A nanobody against a Mucorales BTB domain

The target, a potassium channel tetramerisation-type BTB domain-containing protein from Mucorales, or possibly one domain of it: MFETSQSTLGRDTNSLLATMFSGRHPISAESDGSYFIDRDPSHFRLVLNYLRDLRIPPTVLQDVKIRQELLQEAKYYRIDGLINILQ

The starting nanobody: QVQLVESGGGLVQAGGSLRLSCTASGRTDDIELMAWFRQAPGKEREFLATVFWSNGRTYYMDSVKGRFTISRDKGKNTVYLQMDSLKPEDTAVYYCTALAVGRRIEIYWGQGTQVTVSS

Backbone model:
């Protein structure tokens, strides 16, 4: 039962990581080999919470503006499970 | 700044096992997940598995599910990749990565550790 749900979340997590890796933007290559993604960290945390905790707070779902911002982030990272929930 | 150091690579016969380790040091408070990738000669870097730092939730690519196990030890800031039933096609450089979210969304990579599986 949860296997289909786990497969979807696995693909969503892979899509997140693939998008971040393929961004091809070390905006500056740090001496430690790091780079950053020029996206809003607070919206990214909502995506990450979804993938980690498997839920979206009702306050996020009920706030039209936050919900639309999160949908745009889900589309950017191509996270189909999250897109389906927010549409 | 986060530094990632992989270890545990080496030469192993097909059917054997290896356990890779990756230790994070520096400013590790913002790490949200760690993951393993690999890159075989002439191929693109391939995602393998991830573990979320706070609750230990894991996700695996189908190509390694059942053979590889990711785990973490929060007290040692270390992620592991247990690799069983190794095949020559698993020969690659294995990279540890960390995703940190503080004021910015940052991605850190280790230098890689070579795994060579002989037939």
């Amino acid at each position: 039962m949860f296997e289909t749900s786990q497969s979807t979340l696995g693909r969503d997590t892979n899509s997140l990581l693939a998008t971040m890796f393929s961004g091809r933007h070390p905006i500056s290559a740090e001496s430690d080999g790091s780079y950053f993604i020029d996206r809003d960290p607070s919206h990214f945390r909502l995506v990450l919470n979804y993938l980690r905790d498997l839920r979206i707070p009702p306050t996020v779902l009920q706030d039209v503006k936050i919900r639309q911002e999160l949908l745009q982030e889900a589309k950017y990272y191509r996270i189909d499970g999250l897109i389906n929930i927010l549409q | 700044q986060v530094q990632l150091v992989e270890s545990g690579g080496g030469l192993v016969q097909a059917g054997g096992s290896l356990r890779l380790s990756c230790t994070a040091s520096g400013r590790t408070d913002d790490i949200e997940l760690m993951a393993w990738f690999r890159q075989a000669p002439g191929k693109e870097r391939e995602f393998l598995a991830t573990v979320f730092w706070s609750n230990g939730r894991t996700y695996y690519m189908d190509s390694v599910k059942g053979r590889f196990t990711i785990s973490r030890d929060k007290g040692k800031n270390t992620v592991y990749l247990q690799m069983d039933s190794l095949k020559p096609e698993d020969t690659a450089v294995y990279y540890c990565t960390a995703l940190a979210v503080g004021r910015r969304i940052e991605i850190y990579w280790g230098q890689g550790t070579q795994v060579t599986v002989s037939s």

Numbering is sequential along each chain and follows no antibody scheme. All structures here are models, and every effect on binding is an estimate untested by experiment.

The site combines helices with a strand edge. The binder's CDR3 pairs its backbone with target Tyr35 and Ile37 and sets side chains against target Met20 and Phe44. CDR2 lies on target Leu9, Thr13, Leu51 and Arg52, while CDR1 Glu32 forms salt bridges with target Arg45 and Arg52. The framework covers target Asn14, Leu17 and Phe21. Each variant is built on and compared with the incumbent, the best design so far, initially the starting nanobody.

For F52Y+R103Q, computed binding is essentially unaltered. In CDR2, Tyr52 keeps the phenylalanine's packing on target Leu51 and Arg52, and its hydroxyl adds a hydrogen bond to target Thr13. Such bonds often gain little, because both partners must give up water. CDR3 residue 103 only grazes target Pro41 either way. The incumbent stays.

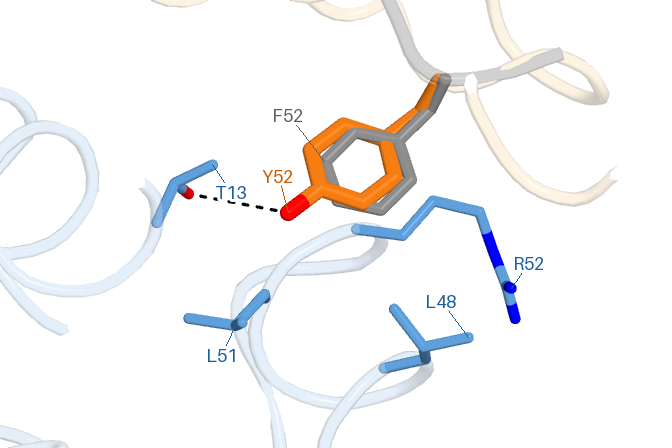
F52Y near target Thr13, Leu51 and Arg52, with the old side chain gray, the new one orange and target residues blue. Here and below, any dashes link polar atoms that lie close in one sampled model; a bond that most other predictions lack is treated as absent in the text.

Predicted binding by R57Y+Y59R resembles the incumbent's. Binder residue 57 gives up its hydrogen bond to the target Arg52 backbone and its packing on target Leu54. The binder's new Arg59 picks up Leu54 and still bonds to the target Leu51 backbone, so the neighboring swaps may compensate for each other. Neither is kept.

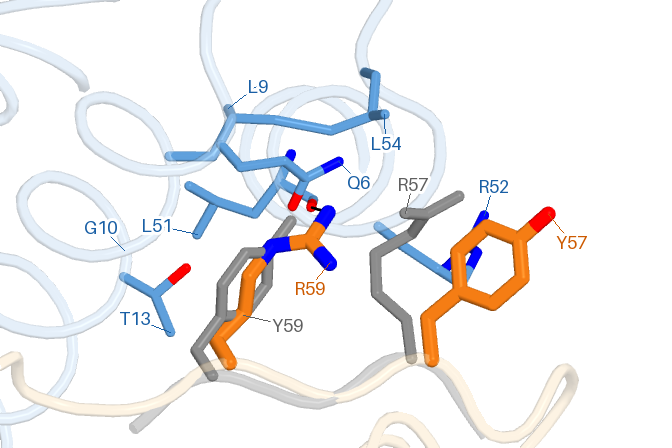
R57Y+Y59R near target Leu9, Leu51, Arg52 and Leu54.

Given L33F+Y59F+I105L+I107L, the variant is expected to fall short of the incumbent. CDR1 Phe33 gains packing on target Leu17 and Leu48, but binder Phe59 lacks the hydroxyl that bonded to target Leu51. In CDR3, Leu105 loses target Arg39, and Leu107 trades packing on target Tyr35 for Phe21. The cost cannot be assigned to one swap, and all are dropped.

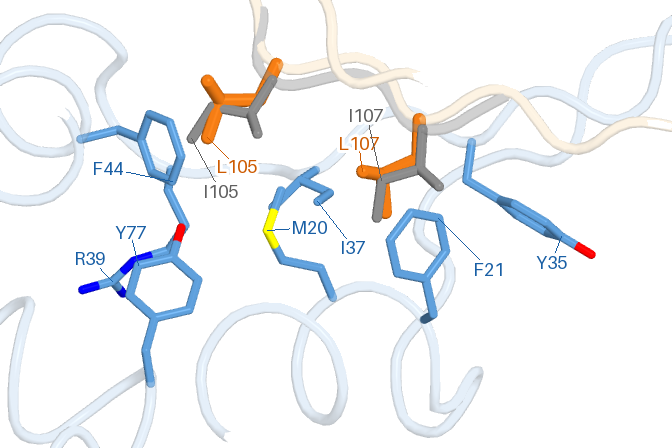
I105L+I107L near target Met20, Phe21, Ile37, Arg39 and Phe44.

Y59H+V101Q+R104W is modeled as a worse binder than the incumbent and is set aside. Binder His59 loses the bond to target Leu51, while Trp104 packs on target Phe36 as the arginine did. CDR3 Gln101 bonds to the target Pro41 backbone but surrenders the valine's packing and backbone bond with target Arg45. A long polar side chain may fit poorly beside target Phe44, and binder Ile105 also loses target Arg39.

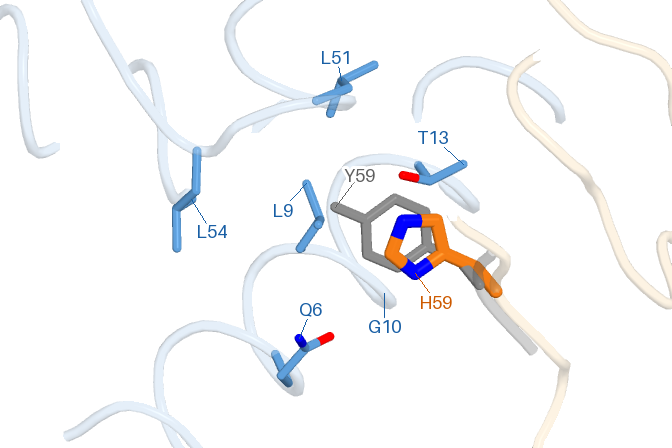
Y59H near target Leu9, Gly10, Thr13 and Leu51.

With T58P+E106L+I107L, the complex is predicted to be about as stable as before. CDR2 residue 58 has no steady contact in either form. Binder Leu106 packs on target Phe36, which the glutamate only brushed, and Leu107 gains target Phe21 while losing packing on Tyr35 and Ile37. Binder Glu32 loses its salt bridge to target Arg52. Gains and losses may cancel, and the incumbent stays.

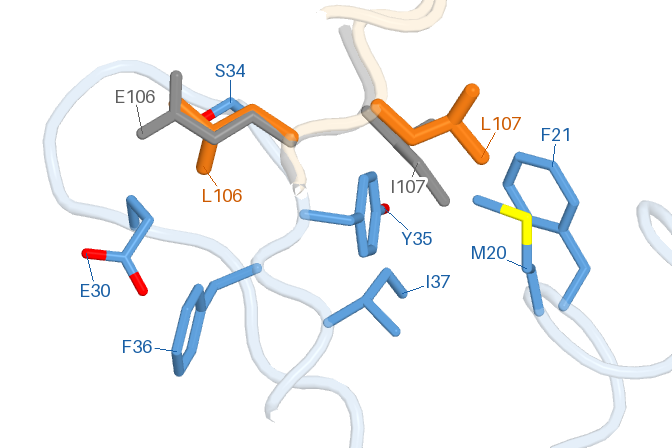
E106L+I107L near target Met20, Phe21, Tyr35 and Phe36.

Computed binding for N55S+R57L+Y59M is again little changed, and the swaps are not kept. These CDR2 positions all lose their hydrogen bonds to the backbone of target Leu51 or Arg52. Binder Leu57 still packs on that arginine, and Met59 covers target Leu9, Gly10 and Thr13. Nonpolar contact can apparently substitute here, so a lost bond at 59 is an insufficient explanation for the earlier setbacks.

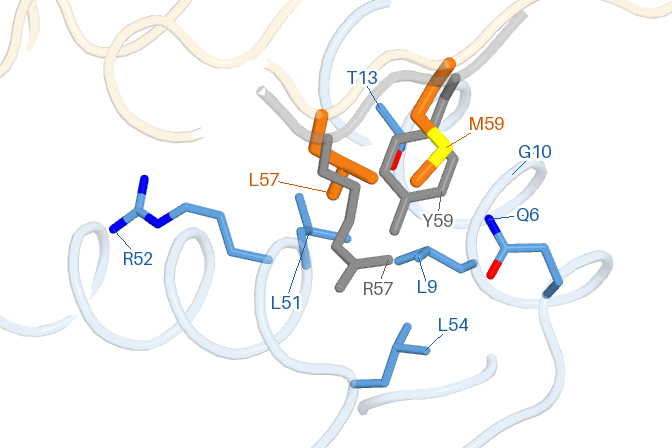
R57L+Y59M near target Leu9, Thr13, Leu51 and Arg52.

Modeled binding by F52M+S54D+R57Y is close to the incumbent's, which stays. Binder Met52 keeps target Arg52 but loses Leu51, and Tyr57 exchanges its old contacts for packing on target Leu9. Binder Asp54 merely skims target Arg52, as the serine did, without forming a salt bridge. CDR2 seems fairly forgiving.

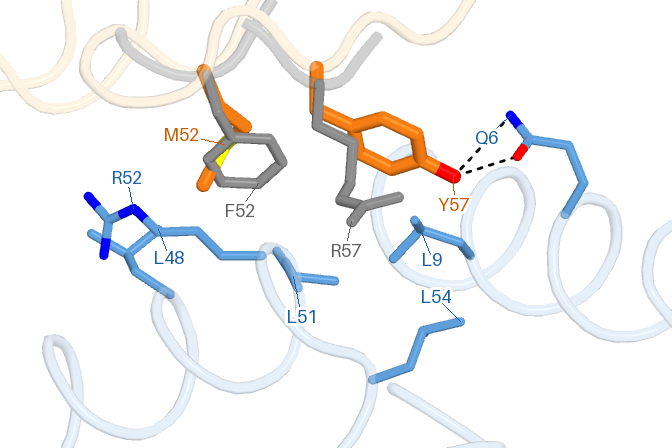
F52M+R57Y near target Leu9, Leu51 and Arg52.

Given E32D+N55W+I105D+I107Y, the variant is expected to fall far short of the incumbent and is discarded. It yields no reliable bound structure, so its contacts cannot be read. Chemistry suggests possible causes: binder Asp105 puts a charge where isoleucine lay against target Ile37 and Phe44, Asp32 shortens the reach to the target's arginines, and Trp55 and Tyr107 add bulk.

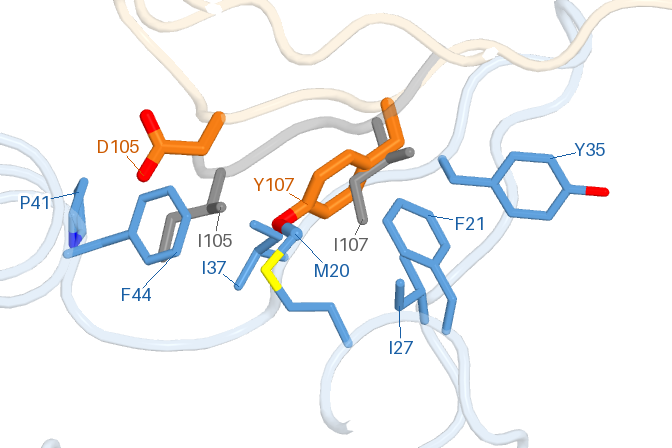
I105D+I107Y near target Met20, Tyr35, Ile37 and Phe44.

R57M+I107L is predicted to be about as good a binder as the incumbent. Binder Met57 loses the arginine's contacts and just brushes target Arg52. Binder Leu107 keeps target Met20, Ile37 and the backbone bond to Tyr35, while moving its other packing from Tyr35 to Phe21. Leucine appears to be accommodated, but the pair is not adopted.

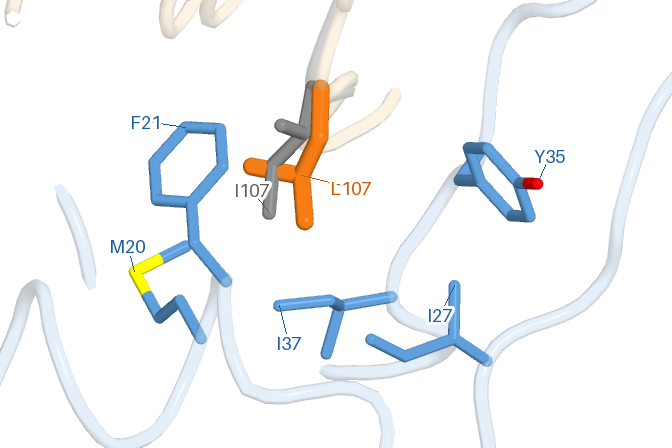
I107L near target Met20, Phe21, Tyr35 and Ile37.

With G102E+E106I+I107L, the complex is predicted to be more stable. Binder Leu107 again lies on target Met20, Phe21 and Ile37, while Glu102 and Ile106, also in CDR3, make only glancing contact. Elsewhere, binder Leu33 and Phe37 gain target Leu17, and Trp109 gains target Tyr35. Replacing Glu106 may ease repulsion from nearby target Glu30, although an earlier variant with Leu106 and Leu107 only tied. No single swap earns the credit, and all three enter the new incumbent.

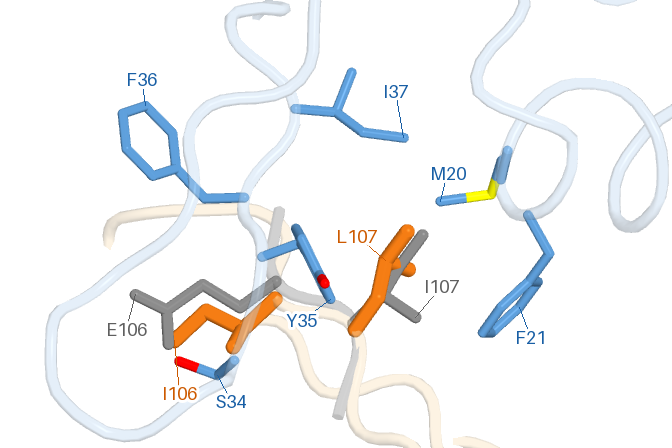
E106I+I107L near target Met20, Phe21, Phe36 and Ile37.

Computed binding for E32L+I105V+L107V+Y108H is far weaker, and the incumbent stays. Binder Leu32 cannot form salt bridges with target Arg45 and Arg52. In CDR3, Val105 loses target Arg39 and Pro41, Val107 loses target Met20 and Ile37, and His108 pulls back from target Ser34. The backbone pairing survives, which suggests that it needs side-chain packing around it.

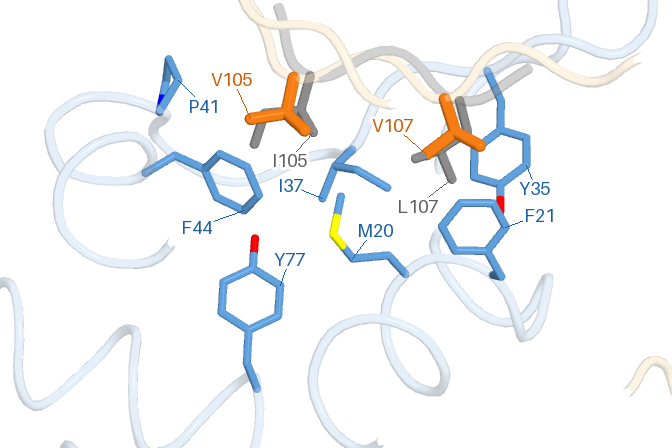
I105V+L107V near target Met20, Ile37, Pro41 and Phe44.

Predicted binding by A35Q+T50D+S54F+I106L trails the incumbent's by a wide margin. Binder Leu106 gains target Ile27 and Phe36, while Gln35 in CDR1 and Phe54 in CDR2 contribute little or no contact. CDR2 Asp50 loses the threonine's packing on target Leu17, and binder Leu33 and Phe37 lose that leucine too. Added charge and polar bulk beside this hydrophobic residue are plausible causes. The variant is dropped.

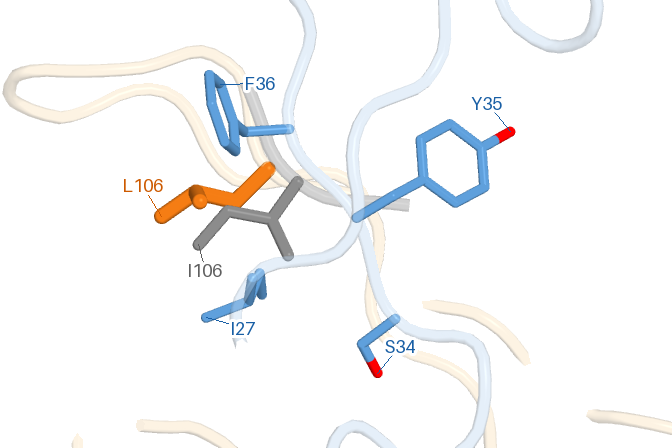
I106L near target Ile27, Ser34, Tyr35 and Phe36.

Given F52W+V101I+R103F+I105W, the variant is expected to bind less well than the incumbent. Binder Trp52 adds target Leu48, and Trp105 extends to target Arg45 and Leu48 while losing Arg39. Residue 103 stays peripheral. However, binder Ile101 loses the valine's hold on target Phe44 and Arg45, and binder Glu32, Leu33 and Thr50 all lose packing. The large rings may displace their neighbors, and nothing is kept.

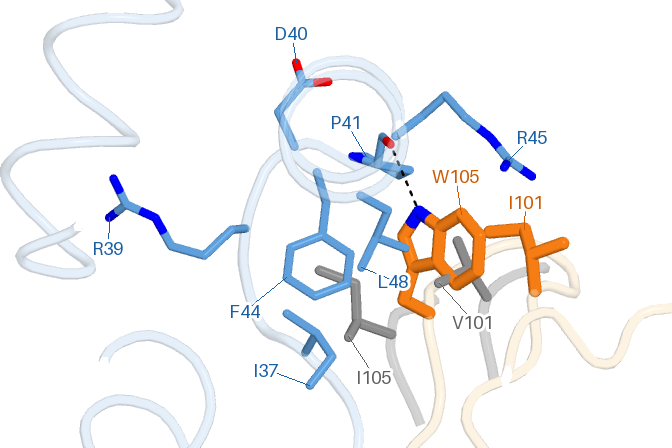
V101I+I105W near target Pro41, Phe44, Arg45 and Leu48.

I105G+L107A is modeled as a worse binder, so the incumbent stays. Both CDR3 positions keep their backbone bonds, but Gly105 has no side chain to pack, and Ala107 retains packing only on target Phe21, losing Met20 and Ile37. This is the most direct evidence that the pair's hydrophobic bulk matters, though it does not separate the two.

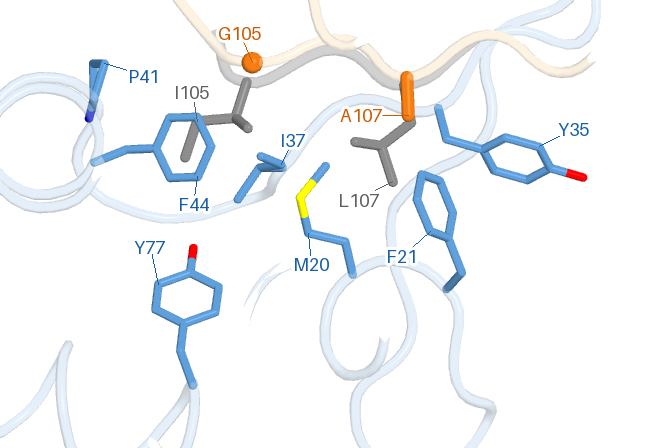
I105G+L107A near target Met20, Phe21, Ile37 and Phe44.

With T28D+L99I, the complex is predicted to be more stable. CDR1 residue 28 has no steady target contact before or after. CDR3 Ile99 keeps target Met20 and Phe44 and adds Phe21. A side chain branched close to the backbone may fit this hydrophobic cluster better, although an indirect effect of Asp28 remains possible. Both swaps carry forward.

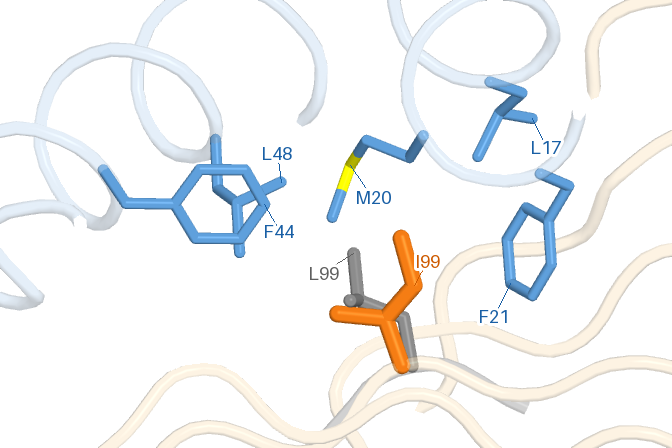
L99I near target Met20, Phe21 and Phe44.

Computed binding for D29V+W53F+I99V+I106Y is tighter. Binder residues 29 and 53, in CDR1 and CDR2, remain without steady contact, and Val99 preserves the isoleucine's partners. Where Ile106 only grazed the target strand, Tyr106 packs on target Glu30, Ser34 and Phe36 and hydrogen bonds to Glu30. Binder Arg104 gains a salt bridge to target Asp38, though Tyr108 loses target Ser34. A ring with a polar tip suits this mixed surface, making Tyr106 the likeliest contributor, but it is not tested alone. This variant becomes the incumbent.

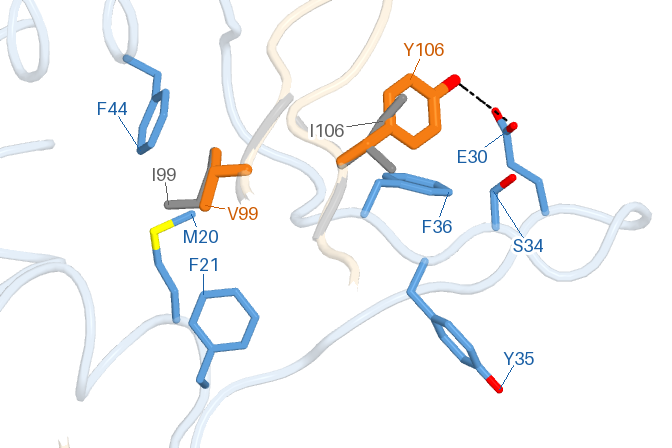
I99V+I106Y near target Met20, Phe21, Glu30 and Phe36.

Predicted binding by E102D+R103H+R104T trails the incumbent's. Binder residues 102 and 103 remain marginal contacts near target Pro41. Binder Thr104 still packs on target Phe36 but lacks the arginine's salt bridges to target Glu30 and Asp38. Losing that charge pairing is the probable cost, and the swaps are dropped.

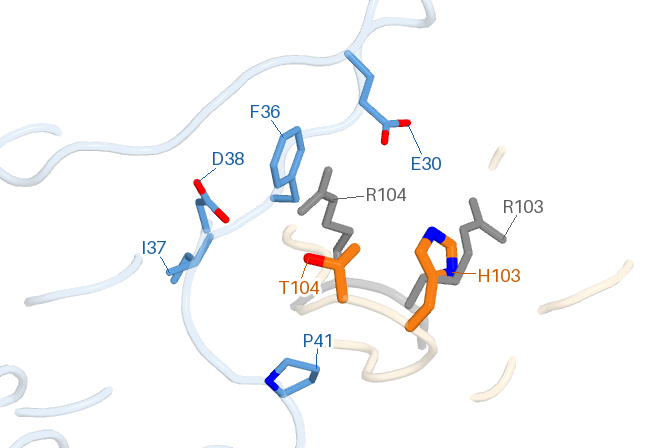
R103H+R104T near target Glu30, Phe36, Asp38 and Pro41.

Given R57Q+Y59M+L107Y, the variant is expected to fall short of the incumbent and is not kept. Binder Gln57 bonds to the backbone of target Leu51 and Arg52, while Met59 and Asn55 lose their bonds there. Binder Tyr107 spreads onto target His25, Tyr35 and Phe36 but leaves Met20. Since Met59 and several swaps at 57 were tolerated earlier, suspicion falls on the fit of the larger ring.

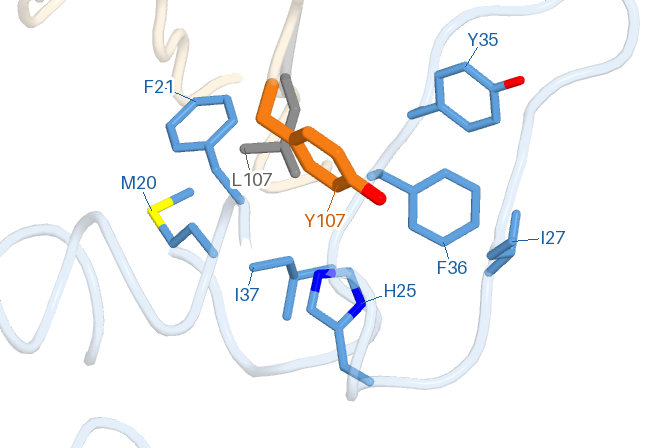
L107Y near target Met20, Phe21, His25 and Tyr35.

F52L+R103Y+L107V is modeled as a far worse binder, and the incumbent stays. Binder Leu52 retains target Leu51 and Arg52, and Tyr103 only skims target Pro41. Binder Val107 again loses target Met20 and Ile37, while salt bridges vanish from binder Glu32 to target Arg52 and from framework Glu44 to target Arg24. Short reach at 107 probably contributes, but the alanine variant suffered less, so that alone does not explain the size of the drop.

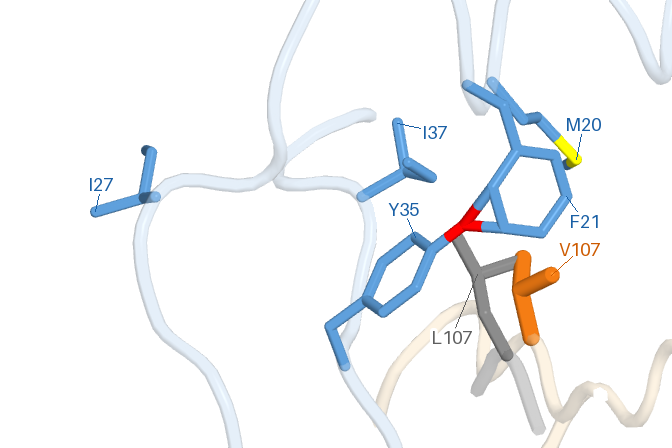
L107V near target Met20, Phe21, Tyr35 and Ile37.

The best design overall carries T28D+D29V+W53F+L99V+G102E+E106Y+I107L relative to the start. It is predicted to bind far better than the starting nanobody, with a confidently modeled interface.

Its sequence: QVQLVESGGGLVQAGGSLRLSCTASGRDVDIELMAWFRQAPGKEREFLATVFFSNGRTYYMDSVKGRFTISRDKGKNTVYLQMDSLKPEDTAVYYCTAVAVERRIYLYWGQGTQVTVSS

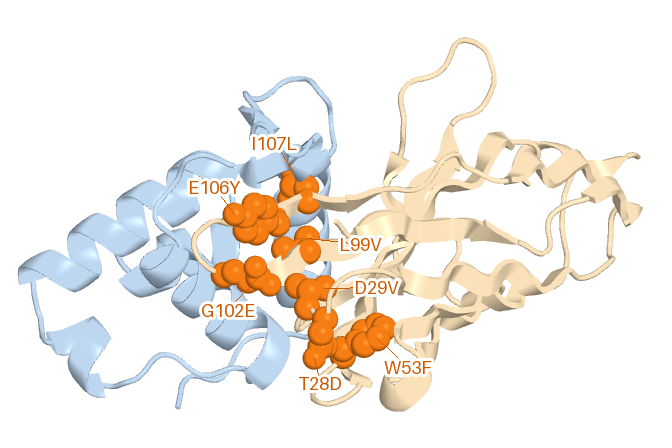
The whole final complex, with the target pale blue, the binder pale orange and side chains that differ from the start as orange spheres.

The predictions favor a binder whose CDR3 pairs with the backbone of target Tyr35 and Ile37 and fills the adjoining hydrophobic surface with well-fitted aliphatic side chains. That means valine or isoleucine at binder position 99 against target Met20, Phe21 and Phe44, valine at 101 and isoleucine at 105 beside target Pro41 and Phe44, and leucine at 107 reaching target Met20, Phe21 and Ile37. Toward the target's acidic edge, they favor Arg104 facing Glu30 and Asp38, and Tyr106 lying on Phe36 and bonding to Glu30.

Outside CDR3, the models favor keeping binder Glu32 near target Arg52, and keeping target Leu17 covered by binder Leu33, Phe37, Phe47 and Thr50. Binder positions 52, 55, 57 and 59 accept some variety, though no change there came with a predicted gain. The changes to avoid are shrinking or greatly enlarging 105 and 107, placing charge against target Leu17 or Phe44, and removing the charge at 104. Because the swaps came in groups, these preferences are inferences from combinations.